Antibody design against the UPF0235 protein E7028_03600

The target was E7028_03600, a small UPF0235 family protein from Planctomycetia. The site joined its C-terminal helix and final residue (V85 to E97) with its N-terminus (M1 to L3), the strand residues L12 and P13, and the stretch from K22 to L33.

Target sequence: MALEKSGNGVILPVKGAPGSKKNEVRDATDGMLKVCCTQIPEKGKANKAILEVLAKSLGLKRSQISLLSGETDSRKKFLVENISVEELQRKIESALE

Starting antibody Fv: VH: QVQLVQSGAEVKKPGSSVKVSCKASGGTVSKYTISWVRQAPGQGLEWMGWIKPSYDKINYAQKFQGRVIITADESSNTAYMELNSLKSEDTAVYYCAKLRVFLDILRGFSLLSALDIWGQGTMVTVSS VL: DIVLTQTPLSLPVSLGDQASISCRSSQSLVDSNGITHLHWYLQKPGQSPKLLIYKASSRFSGVPDRFSGSGSGTDFTLKISRVEAEDLGVYFCSQNLNYPPFTFGAGTKLELK

Backbone model:
């Protein structure tokens, strides 16, 4: 399962794409949500920009989202707190419509 | 709660153009994929193209390439479809419709989509 | 160029009858992840189409359980267990496997005898 429950939250697998033309969420392929940001690939800055795109695109609070793994890897896992799998699934669907 | 409200019926002469509007309420048109589909009298449905304004993506059905222009205006929350060089066979009801995405997490991060919300339709009659 | 062929084109019924509508695709509608991209719409008289069934067999929100979809690969069926007056209209199957584009069947008109 691509979305894994963790406590009161959900682990969201993300493929980061810094240096893109736009800040956007794209195709859910390879079991990961693709997150594009315009920020060039600079360590902490790219991860922060990806988190911002996630928050804005999915209608989540920044405080709900934290990076769990993949700090220097394009394949990342984020924890989204205080949300059900079903609710996060609906938010992802809405963002991709 | 999202609704799509289209402009009124139009009567056009051959060789002219028509521009049909599709205003969203209860949602933001620039965040949606909006398709245009037409239905000639007594006939089936024919997909014409779509726009996803937030990603600057537009796609036209091959049959309409070169004659159809699909746009969106974020400030008025309205999508538009313009069909040029009208012929009598373009007489039809024209619909806008919003894409709904369904995520199937049981088979990984798999997507499928369908048209869940349709405008009421706009009759365009092309006659001499 | 995926073609959908619906049969019958006209289906006269009495209220309370069971109805069965067929849609056949020129190609398999199953993607590499095993998801079937076949949908059904109902267009009631004087109205725009409404989504009825997605993913061959999943009822969309608000659709009564007397509607059921089934089928695999290329052959699909929509059934109505007991036809009610509100079910009259034209039923379209639709596919978007290689989205875009969407294509539609020619429609099946469900009408009173």
């Amino acid at each position: 399962m691509a979305l894994e429950k963790s406590g009161n939250g959900v682990i969201l697998p993300v493929k980061g794409a810094p240096g893109s033309k736009k800040n956007e969420v794209r195709d859910a392929t390879d079991g990961m949500l693709k997150v594009c940001c315009t920020q060039i690939p600079e360590k902490g800055k790219a991860n922060k920009a990806i988190l911002e795109v996630l928050a804005k695109s999915l209608g989540l609070k920044r405080s709900q989202i934290s990076l769990l793994s993949g700090e220097t890897d394009s394949r990342k896992k984020f924890l989204v707190e205080n949300i059900s799998v079903e609710e996060l699934q609906r938010k992802i669907e809405s963002a991709l419509e | 709660q999202v609704q799509l409200v289209q402009s009124g019926a139009e009567v056009k002469k051959p060789g002219s153009s028509v521009k049909v509007s599709c205003k969203a309420s209860g949602g933001t048109v620039s965040k949606y994929t909006i398709s245009w589909v037409r239905q000639a009298p007594g006939q089936g449905l024919e997909w014409m193209g779509w726009i996803k304004p937030s990603y600057d993506k537009i796609n036209y059905a091959q049959k309409f390439q070169g004659r159809v222009i699909i746009t969106a205006d974020e400030s008025s929350n309205t999508a538009y479809m313009e069909l040029n060089s009208l012929k009598s066979e373009d007489t039809a009801v024209y619909y806008c419709a919003k894409l709904r995405v369904f995520l199937d997490i049981l088979r990984g991060f798999s997507l499928l989509s369908a048209l869940d919300i349709w405008g009421q339709g706009t009759m365009v009659t092309v006659s001499s | 160029d995926i073609v959908l062929t619906q049969t019958p084109l006209s289906l006269p019924v009495s209220l309370g009858d069971q109805a069965s509508i067929s849609c056949r695709s020129s190609q398999s509608l199953v993607d590499s992840n095993g998801i079937t991209h076949l949908h059904w719409y109902l267009q009631k008289p004087g109205q725009s189409p409404k989504l009825l069934i997605y993913k061959a067999s999943s009822r969309f929100s608000g659709v009564p359980d007397r509607f059921s979809g089934s089928g695999s690969g290329t052959d699909f069926t929509l059934k109505i267990s007991r036809v009610e007056a509100e079910d009259l209209g034209v039923y379209f199957c639709s596919q978007n496997l290689n989205y875009p584009p969407f294509t539609f069947g020619a429609g099946t008109k469900l009408e009173l005898k």

Numbering runs sequentially along each chain. The starting antibody bound the model target through its heavy-chain loops, chiefly CDR-H3. All structures were predicted, and every effect reported here reflects a computed assessment of the interface, not a measurement.

Step 1 combined heavy-chain Y55->R in CDR-H2 with L111->I in CDR-H3. Y55 had rested on target E24 and hydrogen bonded to the V25 backbone, while L111 lay against target A28 and L96. The modelled interface improved, and the pair became the current lead. R55 formed a salt bridge with target E24 and leaned on R26 despite their like charges, whereas I111 made only light contact. The salt bridge was a plausible source of the gain, though neither mutation was tested alone.

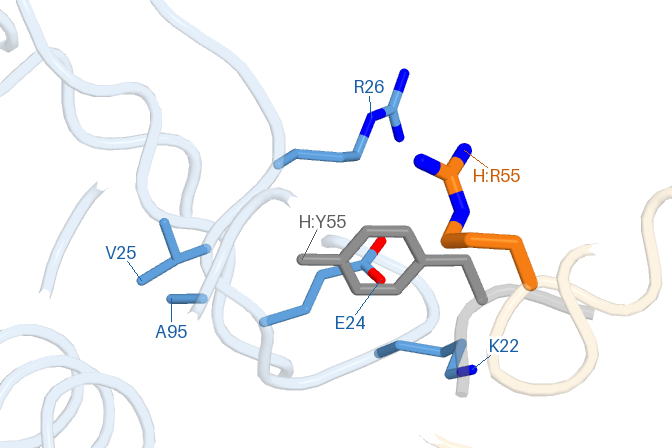
Heavy-chain Y55->R near target K22, E24 and R26, with the old side chain gray, the new one orange and target residues blue. In every panel, a dashed line is a polar contact in that particular model; only those that persist from model to model count as bonds in the text.

Step 2 made a single mutation, heavy-chain F109->I, replacing a CDR-H3 ring that had spread across target L3, A28, G31, M32, L33 and I92. Predicted binding was much stronger, and this became the current lead. I109 packed against target P13 and made a backbone-to-backbone hydrogen bond with G31, while heavy-chain I111 settled onto target D27 and L96. The smaller, branched side chain apparently let the loop seat better, which outweighed the ring's broader contact.

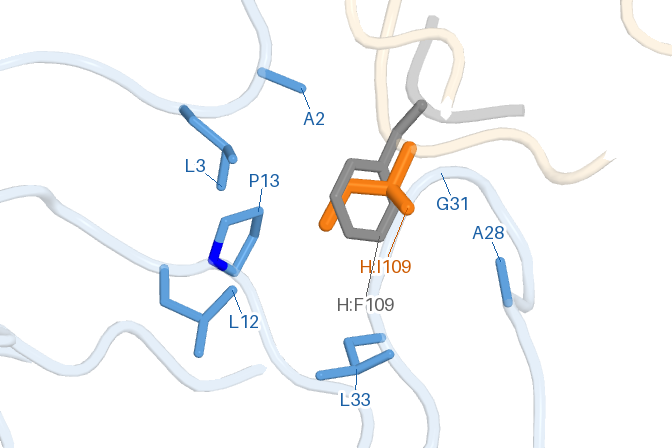
Heavy-chain F109->I among target L3, P13, A28, G31 and L33.

Step 3 tried heavy-chain T33->Y and V101->Y. T33, in CDR-H1, had hydrogen bonded to the backbone of target E97, and V101, in CDR-H3, had packed against E93, L96 and E97. The variant was a far poorer predicted binder and was dropped. It could not be placed reliably on the target. Two large rings may have crowded the end of the helix, but no contacts were available to confirm that.

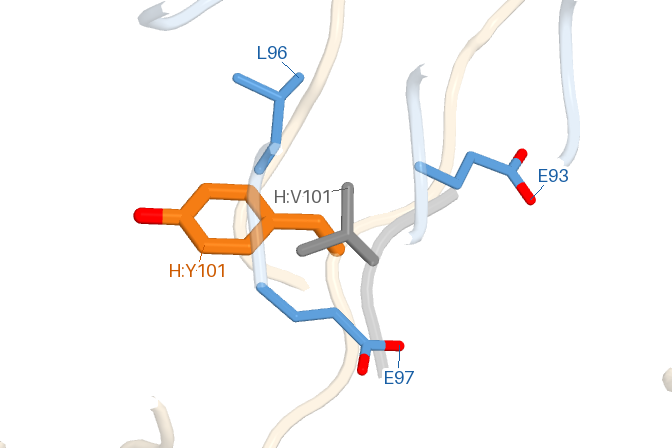
Heavy-chain V101->Y beside target E93, L96 and E97.

Step 4 paired heavy-chain I109->F with S113->G. I109 had held target P13 and G31, while S113 had no persistent contact. The modelled interface deteriorated sharply, and the current lead stayed. The ring returned to the patch around target L3 and A28 without the G31 hydrogen bond. Since this reversed step 2, the phenylalanine probably accounted for much of the loss.

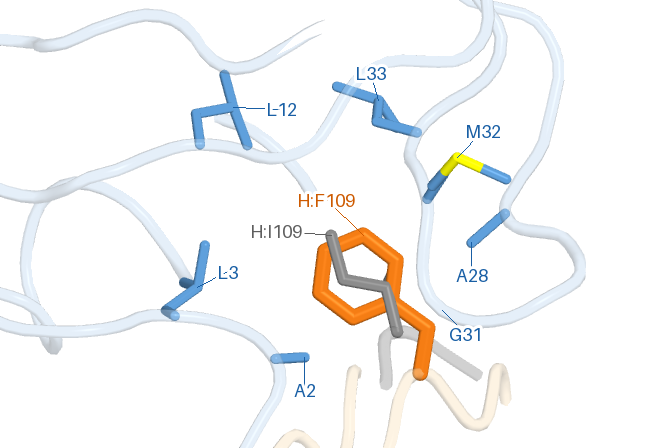
Heavy-chain I109->F among target L3, A28, G31, M32 and L33.

Step 5 introduced heavy-chain R100->Y and F102->W in CDR-H3. R100 had formed salt bridges with target E93 and E97 while sitting near the like-charged R90, and F102 had grazed E93. Predicted binding was essentially unchanged, so neither was kept. Both new rings made only glancing contact. Heavy-chain R55 lost its salt bridge and T33 a backbone bond, while K52 and D56 gained hydrogen bonds to target A95 and K22. Those gains, and relief of the repulsion from R90, may have offset the losses.

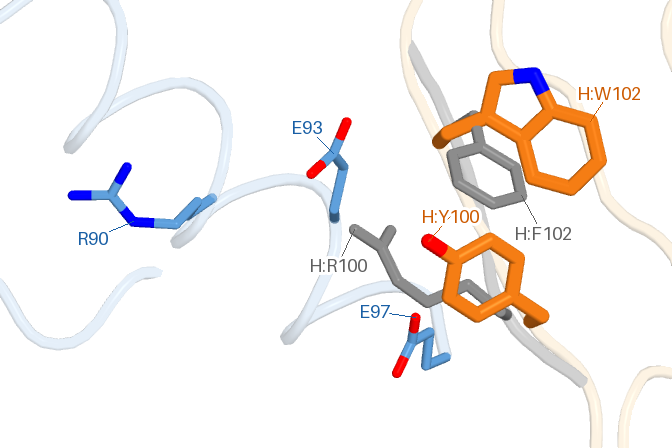
Heavy-chain R100->Y and F102->W near target R90, E93 and E97.

Step 6 brought heavy-chain I105->P and L106->V into CDR-H3. I105 had covered target M1, A2 and L3 and made a backbone-to-backbone hydrogen bond with A2, whereas L106 only brushed M1 and A2. This design underperformed badly in silico and was set aside. Both replacements made faint contact, and the A2 bond disappeared, although heavy-chain I109 gained packing on target M32 and L33. Proline lacks an amide hydrogen and restricts the backbone, so it likely disrupted the pairing with the target's N-terminus.

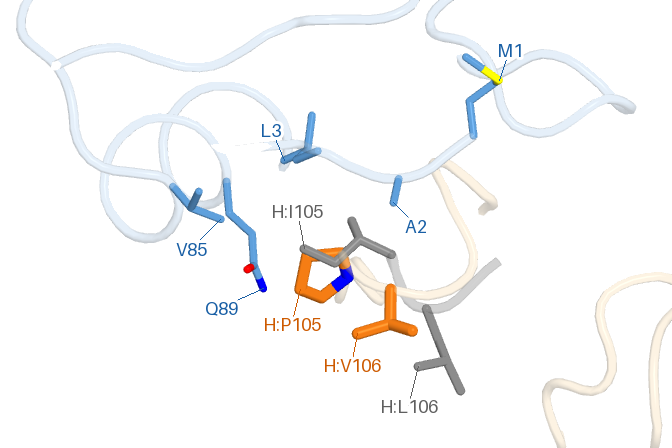
Heavy-chain I105->P and L106->V near target M1, A2, L3 and Q89.

Step 7 changed the same two residues facing target M1 to L3, this time by heavy-chain I105->D and L106->P. The variant was predicted to bind much worse and was discarded. The new residues merely skimmed target M1, and heavy-chain I109 lost its hold on P13 and G31. A charge against a nonpolar patch, a proline in the loop, or both could have displaced this part of CDR-H3.

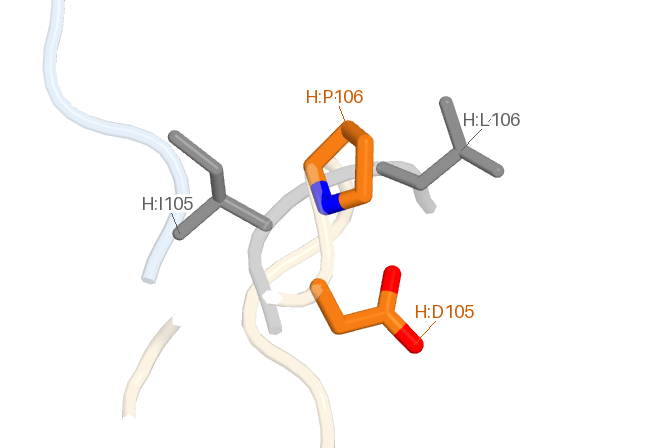
Heavy-chain I105->D and L106->P, with the old binder superposed on the new pose and no target residue near enough to draw.

Step 8 tested heavy-chain L99->I and I105->T. L99, in CDR-H3, had lightly touched target E97, and I105 had lain along M1 to L3. The modelled interface held about level, and the current lead was retained. I99 remained peripheral. T105 gave up packing on target M1 and A2 but kept L3 and the A2 hydrogen bond, suggesting that backbone pairing mattered more here than a large hydrophobic side chain.

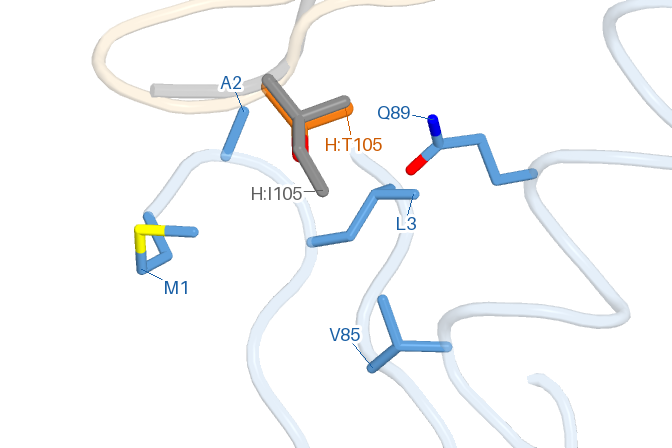
Heavy-chain I105->T beside target M1, A2, L3 and Q89.

Step 9 combined heavy-chain K52->E with R100->W. K52, in CDR-H2, had hydrogen bonded to the backbone of target E97, and R100 had paired with E93 and E97. Predicted binding was far weaker, and the pair was rejected. No dependable pose emerged. Because an aromatic residue at 100 had been tolerated in step 5, suspicion fell on placing a glutamate beside the target's acidic C-terminus, though tryptophan's bulk could also have contributed.

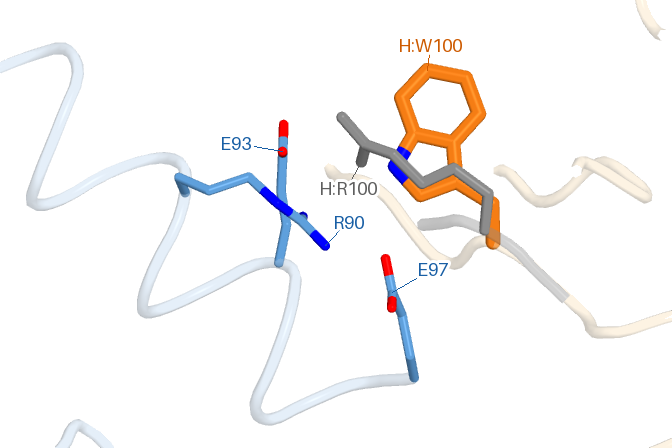
Heavy-chain R100->W near target R90, E93 and E97, superposed on the earlier design's pose.

Step 10 made heavy-chain L106->G and I109->A. L106 had sat at the edge of target M1 and A2, and I109 had engaged P13 and G31. The result was a much poorer predicted binder, leaving the current lead in place. G106 had no lasting contact, and A109 lay on target A28 and G31 without the P13 packing or the hydrogen bond. Alanine was perhaps too small to seat the loop as isoleucine did, and glycine may have added flexibility.

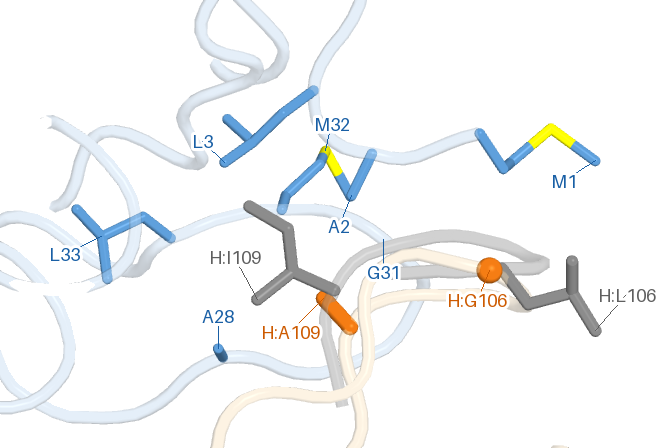
Heavy-chain I109->A and L106->G near target M1, L3, A28, G31 and L33.

Step 11 paired heavy-chain R55->L with V101->Y. R55 had engaged target E24 and R26, while V101 had packed on E93, L96 and E97 and hydrogen bonded through the backbone to E97. The modelled interface deteriorated greatly, and neither was carried forward. L55 could form no salt bridge. Y101 kept some packing but lost target E93 and the hydrogen bond, and heavy-chain T33 also let go of E97. Together with step 3, this suggested that tyrosine at 101 disturbed the grip on the C-terminus, although it was never tried alone.

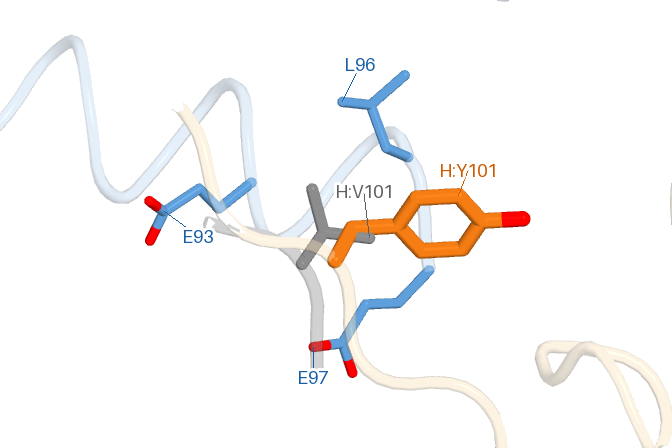
Heavy-chain V101->Y against target E93, L96 and E97.

Step 12 introduced heavy-chain Y32->T and L106->I. Y32, in CDR-H1, had only grazed target E97, as L106 had M1 and A2. The variant outperformed the current lead in silico and replaced it. The new residues made the same light contacts as the old, so the contacts did not explain the gain.

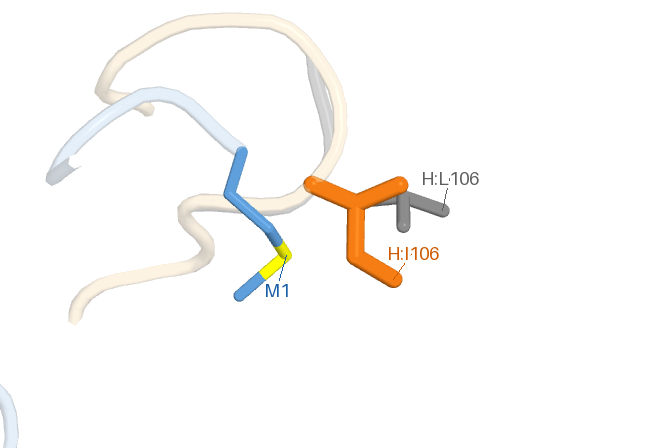
Heavy-chain L106->I next to target M1.

Step 13 tried heavy-chain F102->Q and L103->W. F102 had skimmed target E93, whereas L103, in CDR-H3, had packed against Q89, I92 and E93 and made backbone hydrogen bonds to Q89 and E93. The design was predicted to bind far worse and was not kept. Its placement on the target was uncertain. Tryptophan may have been too large for the leucine's place on the helix, or the loop may have needed its ring at 102.

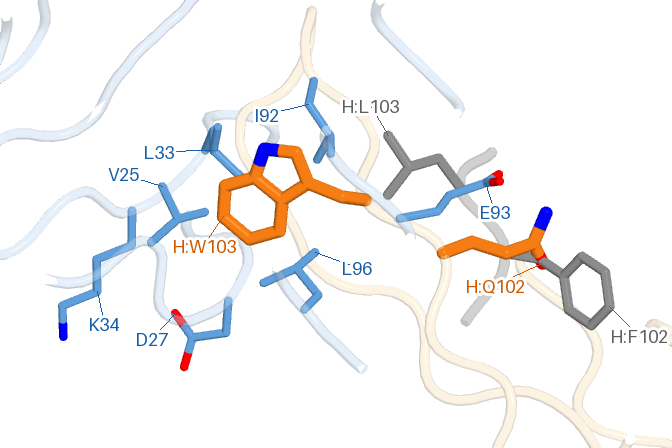
Heavy-chain L103->W and F102->Q near target L33, I92, E93 and L96, superposed on the earlier design's pose.

Step 14 combined heavy-chain F102->N with I105->L. F102 had little contact beyond a touch on target E93, and I105 had packed on M1 and L3 while hydrogen bonding to A2. Predicted binding was much weaker, so the current lead stood. Again there was no trustworthy pose to interpret. As in step 13, a polar residue had replaced F102, hinting that the ring supported the loop's shape.

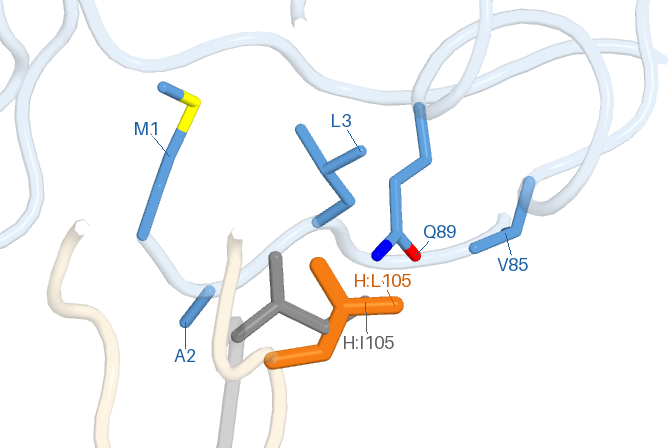
Heavy-chain I105->L near target M1, A2, L3 and Q89.

Step 15 made heavy-chain S113->I in CDR-H3 and light-chain N33->L in CDR-L1. Neither original residue had consistently touched the target. This was a better predicted binder and became the current lead. Light-chain L33 packed on target G31, and heavy-chain I109 added contact with target L33, though R55 slipped off R26. Heavy-chain I113 still had no steady contact. Extra nonpolar packing around G31 may have helped, but an indirect effect from position 113 was also possible.

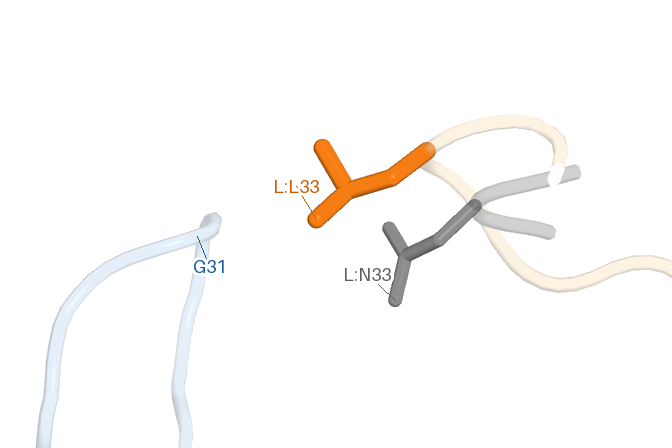
Light-chain N33->L beside target G31.

Step 16 tested heavy-chain L99->T and I105->L. L99 had brushed target L96 and E97, and I105 had run along M1 to L3 with its backbone bond to A2. The variant performed about the same in silico and was not adopted. T99 stayed marginal, while L105 preserved the isoleucine's contacts and also reached target Q89. Leucine thus seemed acceptable here, pointing to F102->N as the likelier problem in step 14.

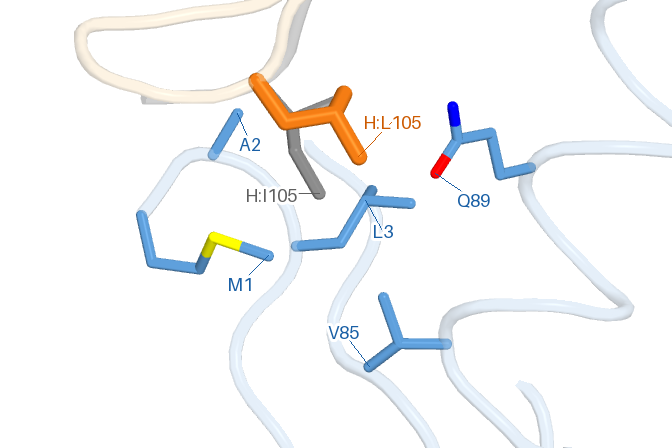
Heavy-chain I105->L alongside target M1, A2, L3 and Q89.

Step 17 paired heavy-chain V101->G with I111->K. V101 had packed on target E93, L96 and E97, and I111 on D27, A28 and L96. The modelled interface deteriorated severely, and both were rejected. The prediction offered no reliable binding mode. Stripping the hydrophobic cover from target L96 and placing a charge beside it was a plausible cause.

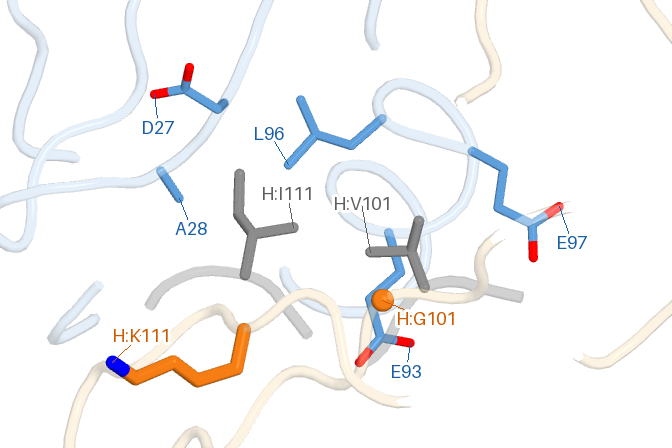
Heavy-chain V101->G and I111->K around target D27, A28, E93, L96 and E97.

The best design was the lead from step 15, carrying heavy-chain Y32->T, Y55->R, L106->I, F109->I, L111->I and S113->I, plus light-chain N33->L. It was predicted to bind far better than the starting antibody, with a confidently modelled interface.

Final Fv: VH: QVQLVQSGAEVKKPGSSVKVSCKASGGTVSKTTISWVRQAPGQGLEWMGWIKPSRDKINYAQKFQGRVIITADESSNTAYMELNSLKSEDTAVYYCAKLRVFLDIIRGISILIALDIWGQGTMVTVSS VL: DIVLTQTPLSLPVSLGDQASISCRSSQSLVDSLGITHLHWYLQKPGQSPKLLIYKASSRFSGVPDRFSGSGSGTDFTLKISRVEAEDLGVYFCSQNLNYPPFTFGAGTKLELK

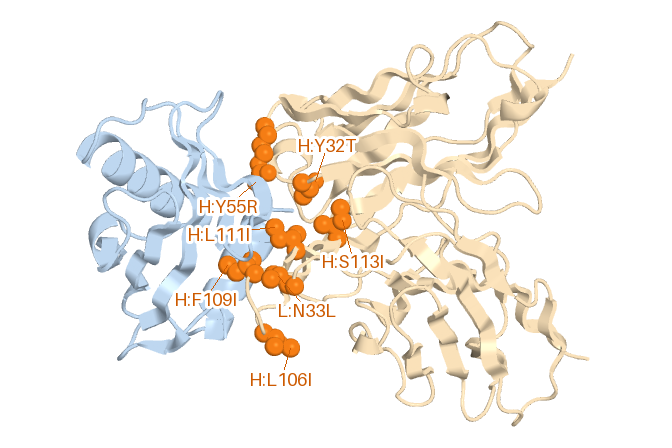
The final complex, with the target pale blue, the binder pale orange and side chains that differ from the start as orange spheres.

Overall, the predictions favored medium-sized aliphatic side chains along CDR-H3, combined with backbone hydrogen bonds. The clearest preference was for heavy-chain I109, packed on target P13 and L33 and bonded to G31. Heavy-chain V101, L103 and I111 covered the helix from Q89 to L96 and the neighboring D27 and A28. Heavy-chain position 105 accepted isoleucine, leucine or threonine, all of which kept the bond to target A2, and light-chain L33 added packing on G31.

On the polar side, the predictions favored keeping heavy-chain T33, K52 and K98 around target E97, with R55 facing E24 and D56 facing K22. Heavy-chain R100 and L99 appeared more replaceable. Designs fared poorly with phenylalanine or alanine at heavy-chain 109, tyrosine or glycine at 101, proline at 105 or 106, aspartate at 105, glutamate at 52, tryptophan at 103, lysine at 111, or a polar residue in place of the ring at 102. Apart from phenylalanine at 109, these cautions rested on paired mutations, so they remained inferences about what the modelled interface would tolerate.